# Side-chain changes in a minibinder against an Alicyclobacillus thioredoxin family protein

The starting design is a 70-residue minibinder that lays two helices against its target, a thioredoxin family protein from Alicyclobacillus. All structures and binding outcomes here are computed from models of the complex, not measured.

Target sequence: MFKEISDTEVLEVAAQEKNVIVFFYTPLCGTCKLARRMLEIVAATLPGLVIYTCDANFARPLLEAFEVQSVPALAYLRDGELTSLQFAFHGVDDLYARIKQFFSASERAE

Starting binder sequence: SRPRAVMRILRRVIRAGPRTIRDFKAELRRAQRSGEPDAPARVAFFKALIRQNEKRYPAYKRLYRRLARQ

Backbone model:
């Protein structure tokens, strides 16, 4: 499932949820549209997956704080902290493995 | 804790805000003086960014204060 949120909402959900994935994009970015399509395929194979989406044009202070230098980007947050950024969208298999690894690492830490 | 971790991020965001707005205002002035074909589009773009940031900066401060009470 995909849920569009504002920049301040990114920080609100990070304060409320243990594991958060945010996709930063801009509307006129062709590579962002391709990345979105790959993530849609991954989400179809992972029931209950929520990916938050945020328009980077209106999130400049947050992007600076996260050191997001380009879009498309996936930001992975755990317990209110940014754990990693992903700028490479090589394919569905790569994204699937990375997203599964993120959630698996959280379960082992518990 | 998650609130404390997010508050650290918020301090960085809030600290950068005044400079970010100043930079956008400078870009707006450059676009207003420019004779380039894209100047009207750039003026509209930076005006929108300034308005958005003027709303977002207080919103970030409100979130910080709310988390500090938890």
């Amino acid at each position: 499932m995909f849920k569009e949120i504002s920049d301040t909402e990114v920080l609100e959900v990070a304060a409320q949820e243990k594991n958060v994935i945010v996709f930063f994009y801009t509307p006129l970015c062709g590579t962002c549209k391709l990345a979105r399509r790959m993530l849609e395929i991954v989400a179809a194979t992972l029931p209950g997956l929520v990916i938050y989406t945020c328009d980077a044009n209106f999130a400049r202070p947050l992007l600076e704080a996260f050191e997001v230098q380009s879009v498309p980007a996936l930001a992975y947050l755990r317990d209110g902290e940014l754990t990693s950024l992903q700028f490479a969208f090589h394919g569905v298999d790569d994204l699937y493995a990375r997203i599964k690894q993120f959630f698996s690492a959280s379960e082992r830490a518990e | 804790s998650r609130p404390r971790a997010v508050m650290r991020i918020l301090r960085r965001v809030i600290r950068a805000g005044p400079r970010t707005i100043r930079d956008f205002k400078a870009e707006l002035r450059r676009a207003q003086r420019s004779g380039e074909p894209d100047a009207p589009a750039r003026v509209a773009f930076f005006k929108a960014l300034i308005r958005q940031n003027e709303k977002r900066y207080p919103a970030y401060k409100r979130l910080y204060r709310r988390l500090a009470r938890q």

On the binder's first helix, Arg2 lies along target residues Ala15 to Lys18 and forms a salt bridge with target Asp79. Binder Val6, Ile9 and Leu10 gather around target Leu11, and binder Val13 meets target Pro61. From the second helix, Tyr60 and Leu63 reach the same leucine, while Arg56 and Arg66 pair with the target's Asp7 and Glu12.

Each variant adds one mutation to the running best, which at first is the starting design.

## Leucine 10 to phenylalanine

Changing leucine 10 to phenylalanine gives a poorer predicted binder. The original leucine touches target Leu11, and a rigid aromatic ring may fit badly in that nonpolar cluster. The variant cannot be placed reliably on the target, so this explanation is tentative.

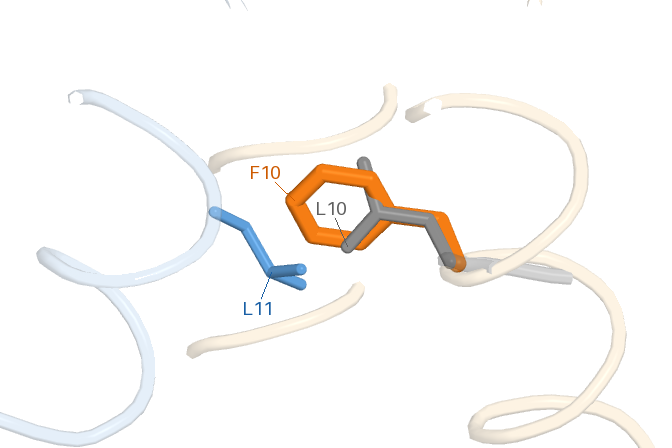
Leucine 10 to phenylalanine beside target Leu11, with the old side chain gray, the new one orange and the target's residues blue. The close-ups each come from a single predicted structure, whose polar contacts are dashed; some don't hold up in repeat predictions, and the text doesn't count them.

## Arginine 2 to asparagine

The modelled interaction gets weaker on mutating arginine 2 to asparagine. Arginine hydrogen bonds to the backbone of target Ala15 and pairs with target Asp79. Short, neutral asparagine probably cannot do both jobs, although the model is too uncertain to show its contacts.

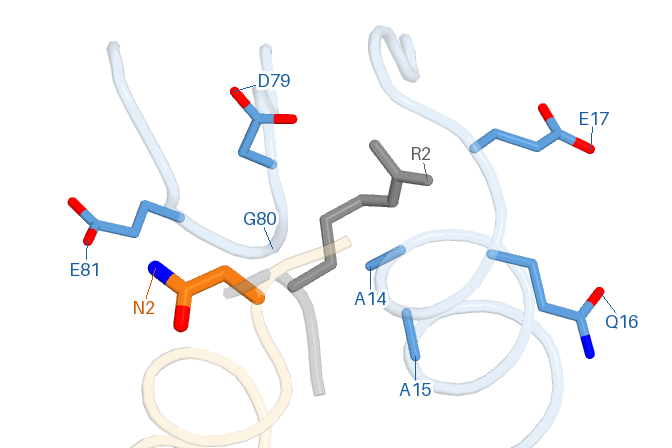
Arginine 2 to asparagine, with target Ala15, Gln16, Glu17 and Asp79.

## Alanine 5 to tyrosine

Mutating alanine 5 to tyrosine weakens the modelled interaction. Alanine sits against target Gly80, in a loop, and tyrosine also reaches target Phe66, Glu81 and Leu82. Although other contacts form nearby, binder Arg2 loses its hold on target Ala15 and Glu17, including the backbone hydrogen bond. Making room for the ring may cost more than it returns.

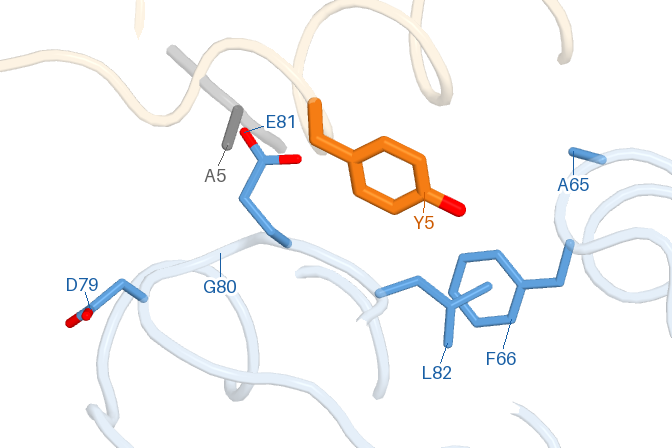
Alanine 5 to tyrosine, with target Phe66, Gly80, Glu81 and Leu82.

## Tyrosine 60 to phenylalanine

Changing tyrosine 60 to phenylalanine gives a better predicted binder, which becomes the running best. The ring still touches target Asp7, Thr8 and Leu11, but the hydrogen bond to Asp7 goes with the hydroxyl. A polar group must shed water to enter an interface, and this bond may not have repaid that cost.

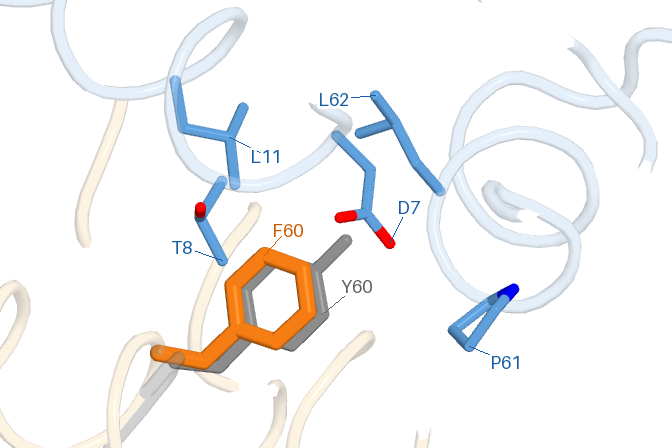
Tyrosine 60 to phenylalanine, with target Asp7, Thr8 and Leu11.

## Glutamine 52 to histidine

With glutamine 52 to histidine, the modelled interaction gets stronger, and the mutation is carried forward. Both residues lie against target Phe58, but histidine adds a hydrogen bond to its backbone. Elsewhere, binder Arg19 gains a salt bridge with target Glu64, and binder Thr20 and Arg56 pick up contacts with target Arg60 and Asp7, respectively. The stiffer side chain may help seat the second helix against this loop.

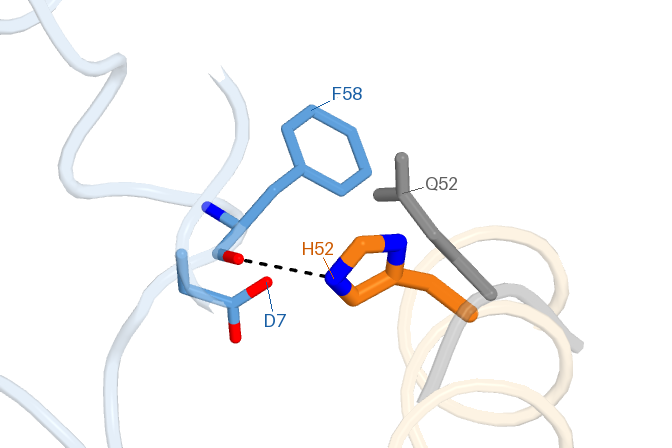
Glutamine 52 to histidine, with target Asp7 and Phe58.

## Alanine 16 to tyrosine

Changing alanine 16 to tyrosine leaves predicted binding about the same, so alanine stays. It only grazes target Glu64, whereas tyrosine rests against both Glu64 and Ala65. Binder Arg56 meanwhile loses its close contact with target Asp7. Covering more of this target helix appears to bring no net benefit.

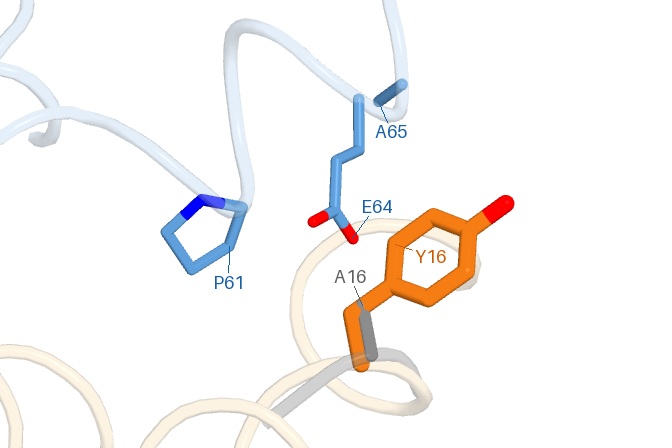
Alanine 16 to tyrosine, with target Pro61, Glu64 and Ala65.

## Arginine 12 to isoleucine

The modelled interaction is little changed by arginine 12 to isoleucine, and the mutation is not kept. Isoleucine preserves the contact with target Ala65 but cannot make arginine's hydrogen bond to that residue's backbone. The bond may be worth little, or nonpolar contact may compensate for it.

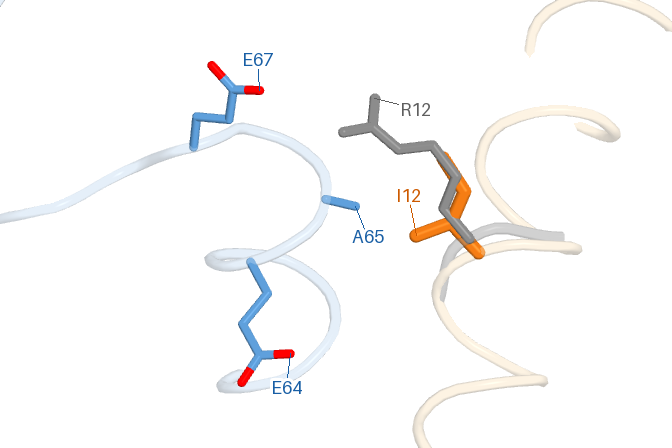
Arginine 12 to isoleucine, with target Glu64, Ala65 and Glu67.

## Arginine 2 to asparagine, alongside His52 and Phe60

Made in the current running best, arginine 2 to asparagine again yields a poorer predicted binder. Asparagine touches only target Asp79, giving up the salt bridge and the whole stretch from target Ala15 to Lys18. Binder Ser1 takes over the hydrogen bond to the Ala15 backbone, and binder Tyr57 loses contact with target Pro61. Both results at position 2 suggest that arginine's reach and charge are useful.

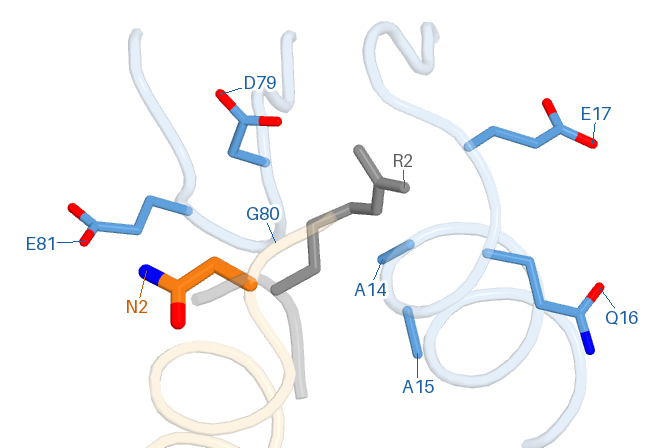
Arginine 2 to asparagine, near target Ala15, Gln16, Glu17 and Asp79.

## Alanine 5 to isoleucine

Mutating alanine 5 to isoleucine makes the modelled interaction weaker. Alanine now touches target Gly80 and Glu81, and isoleucine keeps only Glu81. Binder Val6 also leaves Gly80, binder Arg8 loses its salt bridge with Glu81, and binder Thr20 parts from target Arg60. A side chain that branches so near the backbone may hold the helix away from the target's loop.

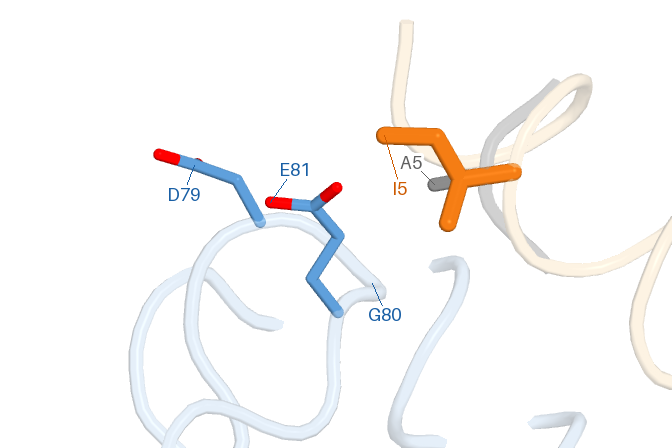
Alanine 5 to isoleucine, with target Asp79, Gly80 and Glu81.

## Aspartate 23 to glutamine

The variant carrying aspartate 23 to glutamine is a poorer predicted binder. Aspartate, on the first helix, forms a salt bridge with target Arg60, while neutral glutamine finds no lasting partner. Losing the charge pair is the likeliest explanation.

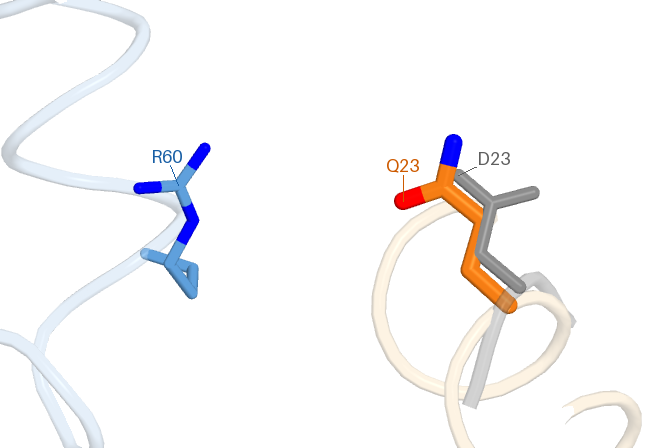
Aspartate 23 to glutamine, with target Arg60.

## Valine 13 to methionine

On changing valine 13 to methionine, the modelled interaction gets far weaker. Valine fits against target Pro61 and Leu62, and methionine extends to target Leu11 and Ala65 as well. Among the accompanying shifts, binder Phe60 trades Leu11 for Pro61, and binder Arg56 loosens from target Asp7 and hydrogen bonds to target Ser6. The longer chain seems to intrude on the nonpolar cluster and displace Phe60.

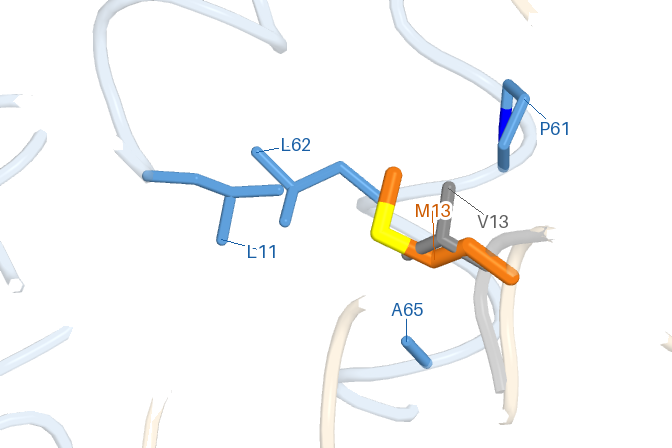
Valine 13 to methionine, with target Leu11, Pro61, Leu62 and Ala65.

## Phenylalanine 45 to tyrosine

Changing phenylalanine 45 to tyrosine produces a poorer predicted binder. Phenylalanine, on the second helix, leans on target Asn57. Tyrosine hardly reaches that loop residue, and binder Thr20 loses contact with target Arg60. The added hydroxyl may be awkward to accommodate, shifting the ring and its surroundings.

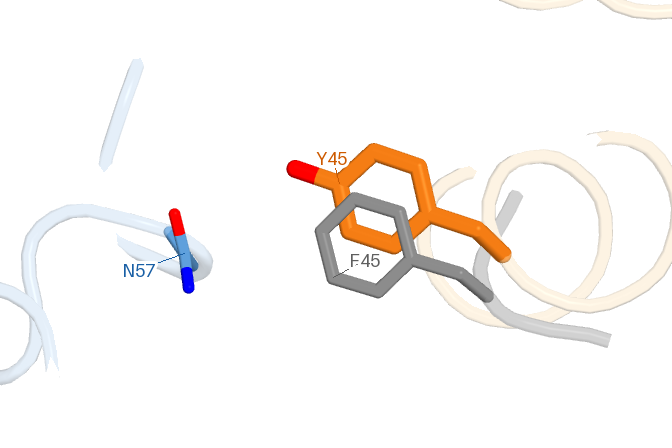
Phenylalanine 45 to tyrosine, with target Asn57.

## Arginine 56 to alanine

Mutating arginine 56 to alanine makes the modelled interaction far stronger, and this variant becomes the running best. Arginine has a salt bridge with target Asp7 and a hydrogen bond to target Thr8, while alanine scarcely meets either, so the local contacts do not explain the gain.

Farther away, binder Arg2 gains a hydrogen bond to the backbone of target Gln16, binder Ala48 meets target Phe58, and binder Ala16 meets target Pro61 as binder Tyr57 leaves it. Removing a bulky side chain may let both helices settle into a better fit.

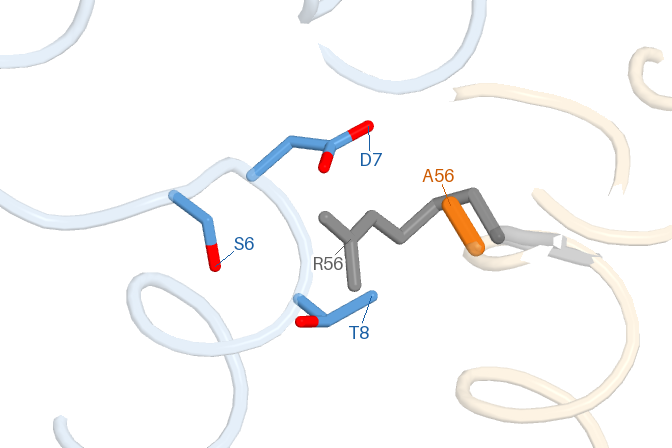
Arginine 56 to alanine, with target Ser6, Asp7 and Thr8.

## Isoleucine 9 to tryptophan

Predicted binding holds roughly level with isoleucine 9 to tryptophan, so isoleucine stays. Tryptophan retains the contacts with target Leu11 and Phe66, adds target Ala65 and Leu82, and hydrogen bonds to the backbone of target Gly80. Binder Val6 loses contact with that glycine, and the cost of fitting the large ring may cancel its gains.

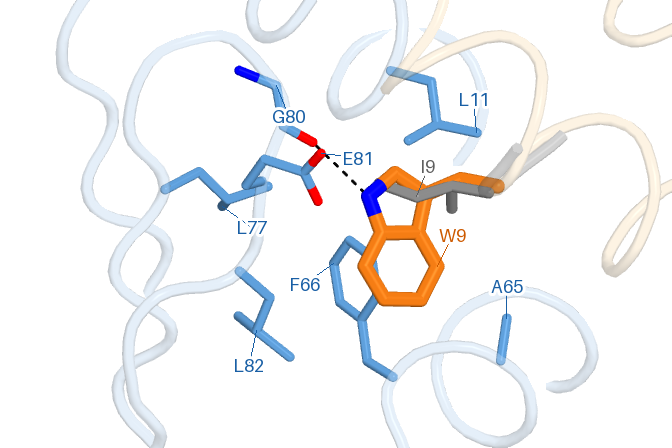
Isoleucine 9 to tryptophan, with target Leu11, Ala65, Phe66, Gly80 and Leu82.

## Alanine 5 to histidine

Changing alanine 5 to histidine makes little difference to the modelled interaction and is not carried forward. Histidine keeps alanine's contacts with target Gly80 and Glu81 and hydrogen bonds to the backbone of target Asp79, while binder Val6 loses target Leu11. The new bond may offset the added bulk, which would explain why histidine is tolerated where tyrosine and isoleucine are not.

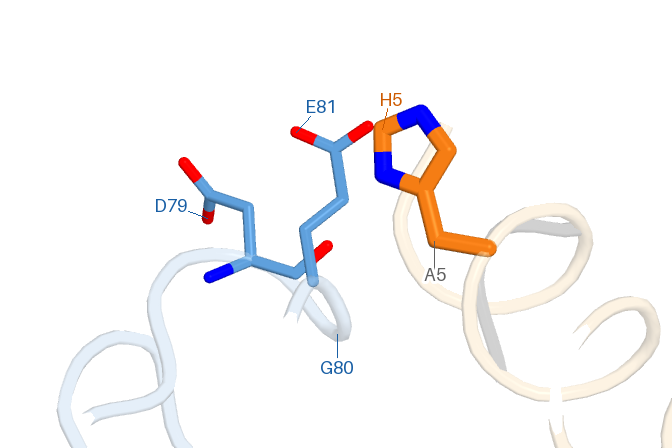
Alanine 5 to histidine, with target Asp79, Gly80 and Glu81.

## Phenylalanine 24 to histidine

The variant with phenylalanine 24 to histidine is a comparable predicted binder, and the running best is unchanged. Histidine gives up most of phenylalanine's contact with target Arg60. Binder Asp23, which at this stage lacks its salt bridge with Arg60, regains it, so one interaction may substitute for the other.

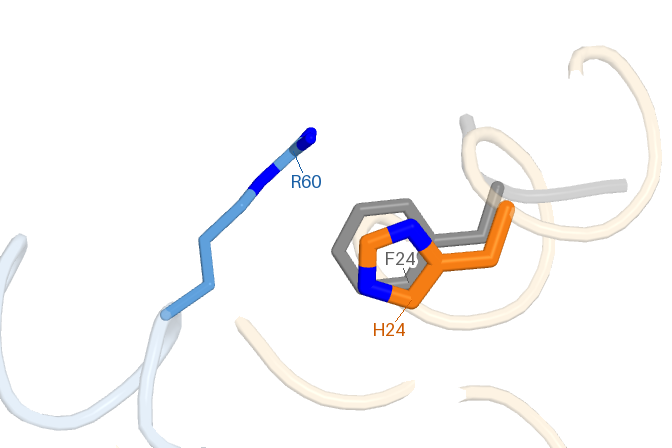
Phenylalanine 24 to histidine, with target Arg60.

## Leucine 63 to arginine

After mutating leucine 63 to arginine, the modelled interaction is about as strong as before, and leucine is retained. Leucine touches target Leu11 and Glu12, arginine only Glu12. Binder Val6 also loses Leu11, and binder Arg2 slips from target Gln16 and Glu17. Positive charge near the acidic Glu12 might compensate, but the contacts alone do not explain the tie.

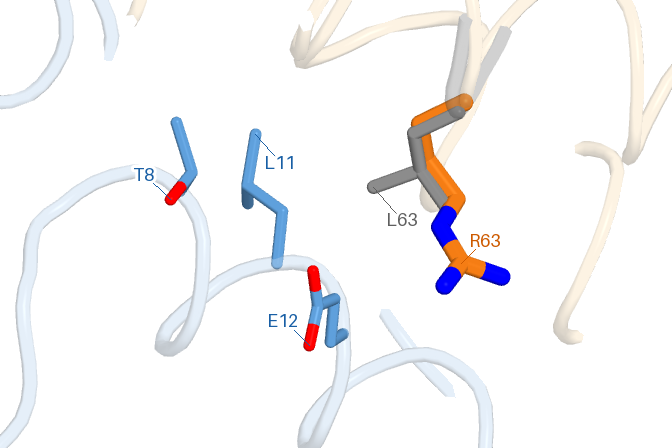
Leucine 63 to arginine, with target Thr8, Leu11 and Glu12.

## Phenylalanine 45 to asparagine

Changing phenylalanine 45 to asparagine has no clear effect on predicted binding, and phenylalanine stays. Asparagine loses the contact with target Asn57 and forms no stable replacement. That contact therefore seems dispensable, and tyrosine's penalty here more likely reflects its extra size.

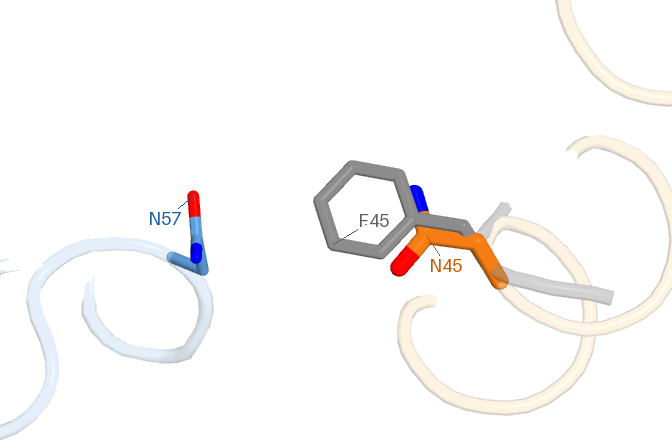
Phenylalanine 45 to asparagine, with target Asn57.

## The final design and what the target wants

The overall best carries tyrosine 60 to phenylalanine, glutamine 52 to histidine and arginine 56 to alanine. It is a far better predicted binder than the starting design, and its interface is modelled with confidence.

Final binder sequence: SRPRAVMRILRRVIRAGPRTIRDFKAELRRAQRSGEPDAPARVAFFKALIRHNEKAYPAFKRLYRRLARQ

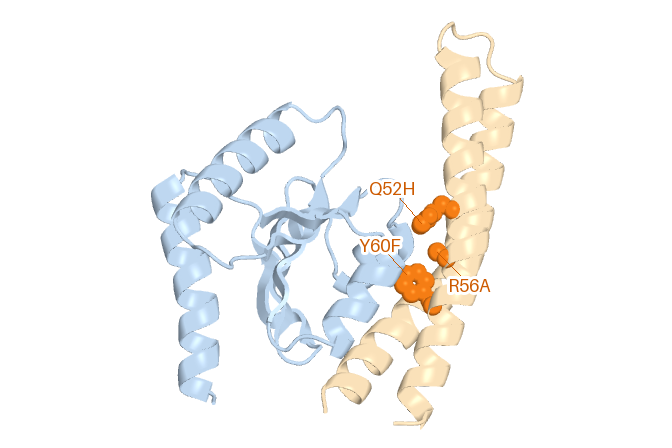
The whole final complex, with the target pale blue, the binder pale orange and the side chains that differ from the start as orange spheres.

The predictions favor a nonpolar cluster around target Leu11, made from binder Val6, Ile9, Leu10, Phe60 and Leu63, with compact Val13 against target Pro61 and Leu62. Position 60 does better without a hydroxyl. Around this center, they favor a long, positive side chain at binder position 2 for target Asp79 and the nearby backbone, histidine at 52 to hydrogen bond with target Asp7 and the Phe58 backbone, and a small residue at 56. Near target Arg60, aspartate is preferred to glutamine at binder position 23.

Binder positions 9, 12, 16, 24 and 63 each tolerate the one substitution tried, without a predicted gain. The models disfavor methionine at 13 most of all, and also asparagine at 2, phenylalanine at 10, tyrosine at 45, and tyrosine or isoleucine at 5, where alanine suffices. Against this target, extra contacts from a larger side chain often bring no predicted benefit, especially when its neighbors lose theirs.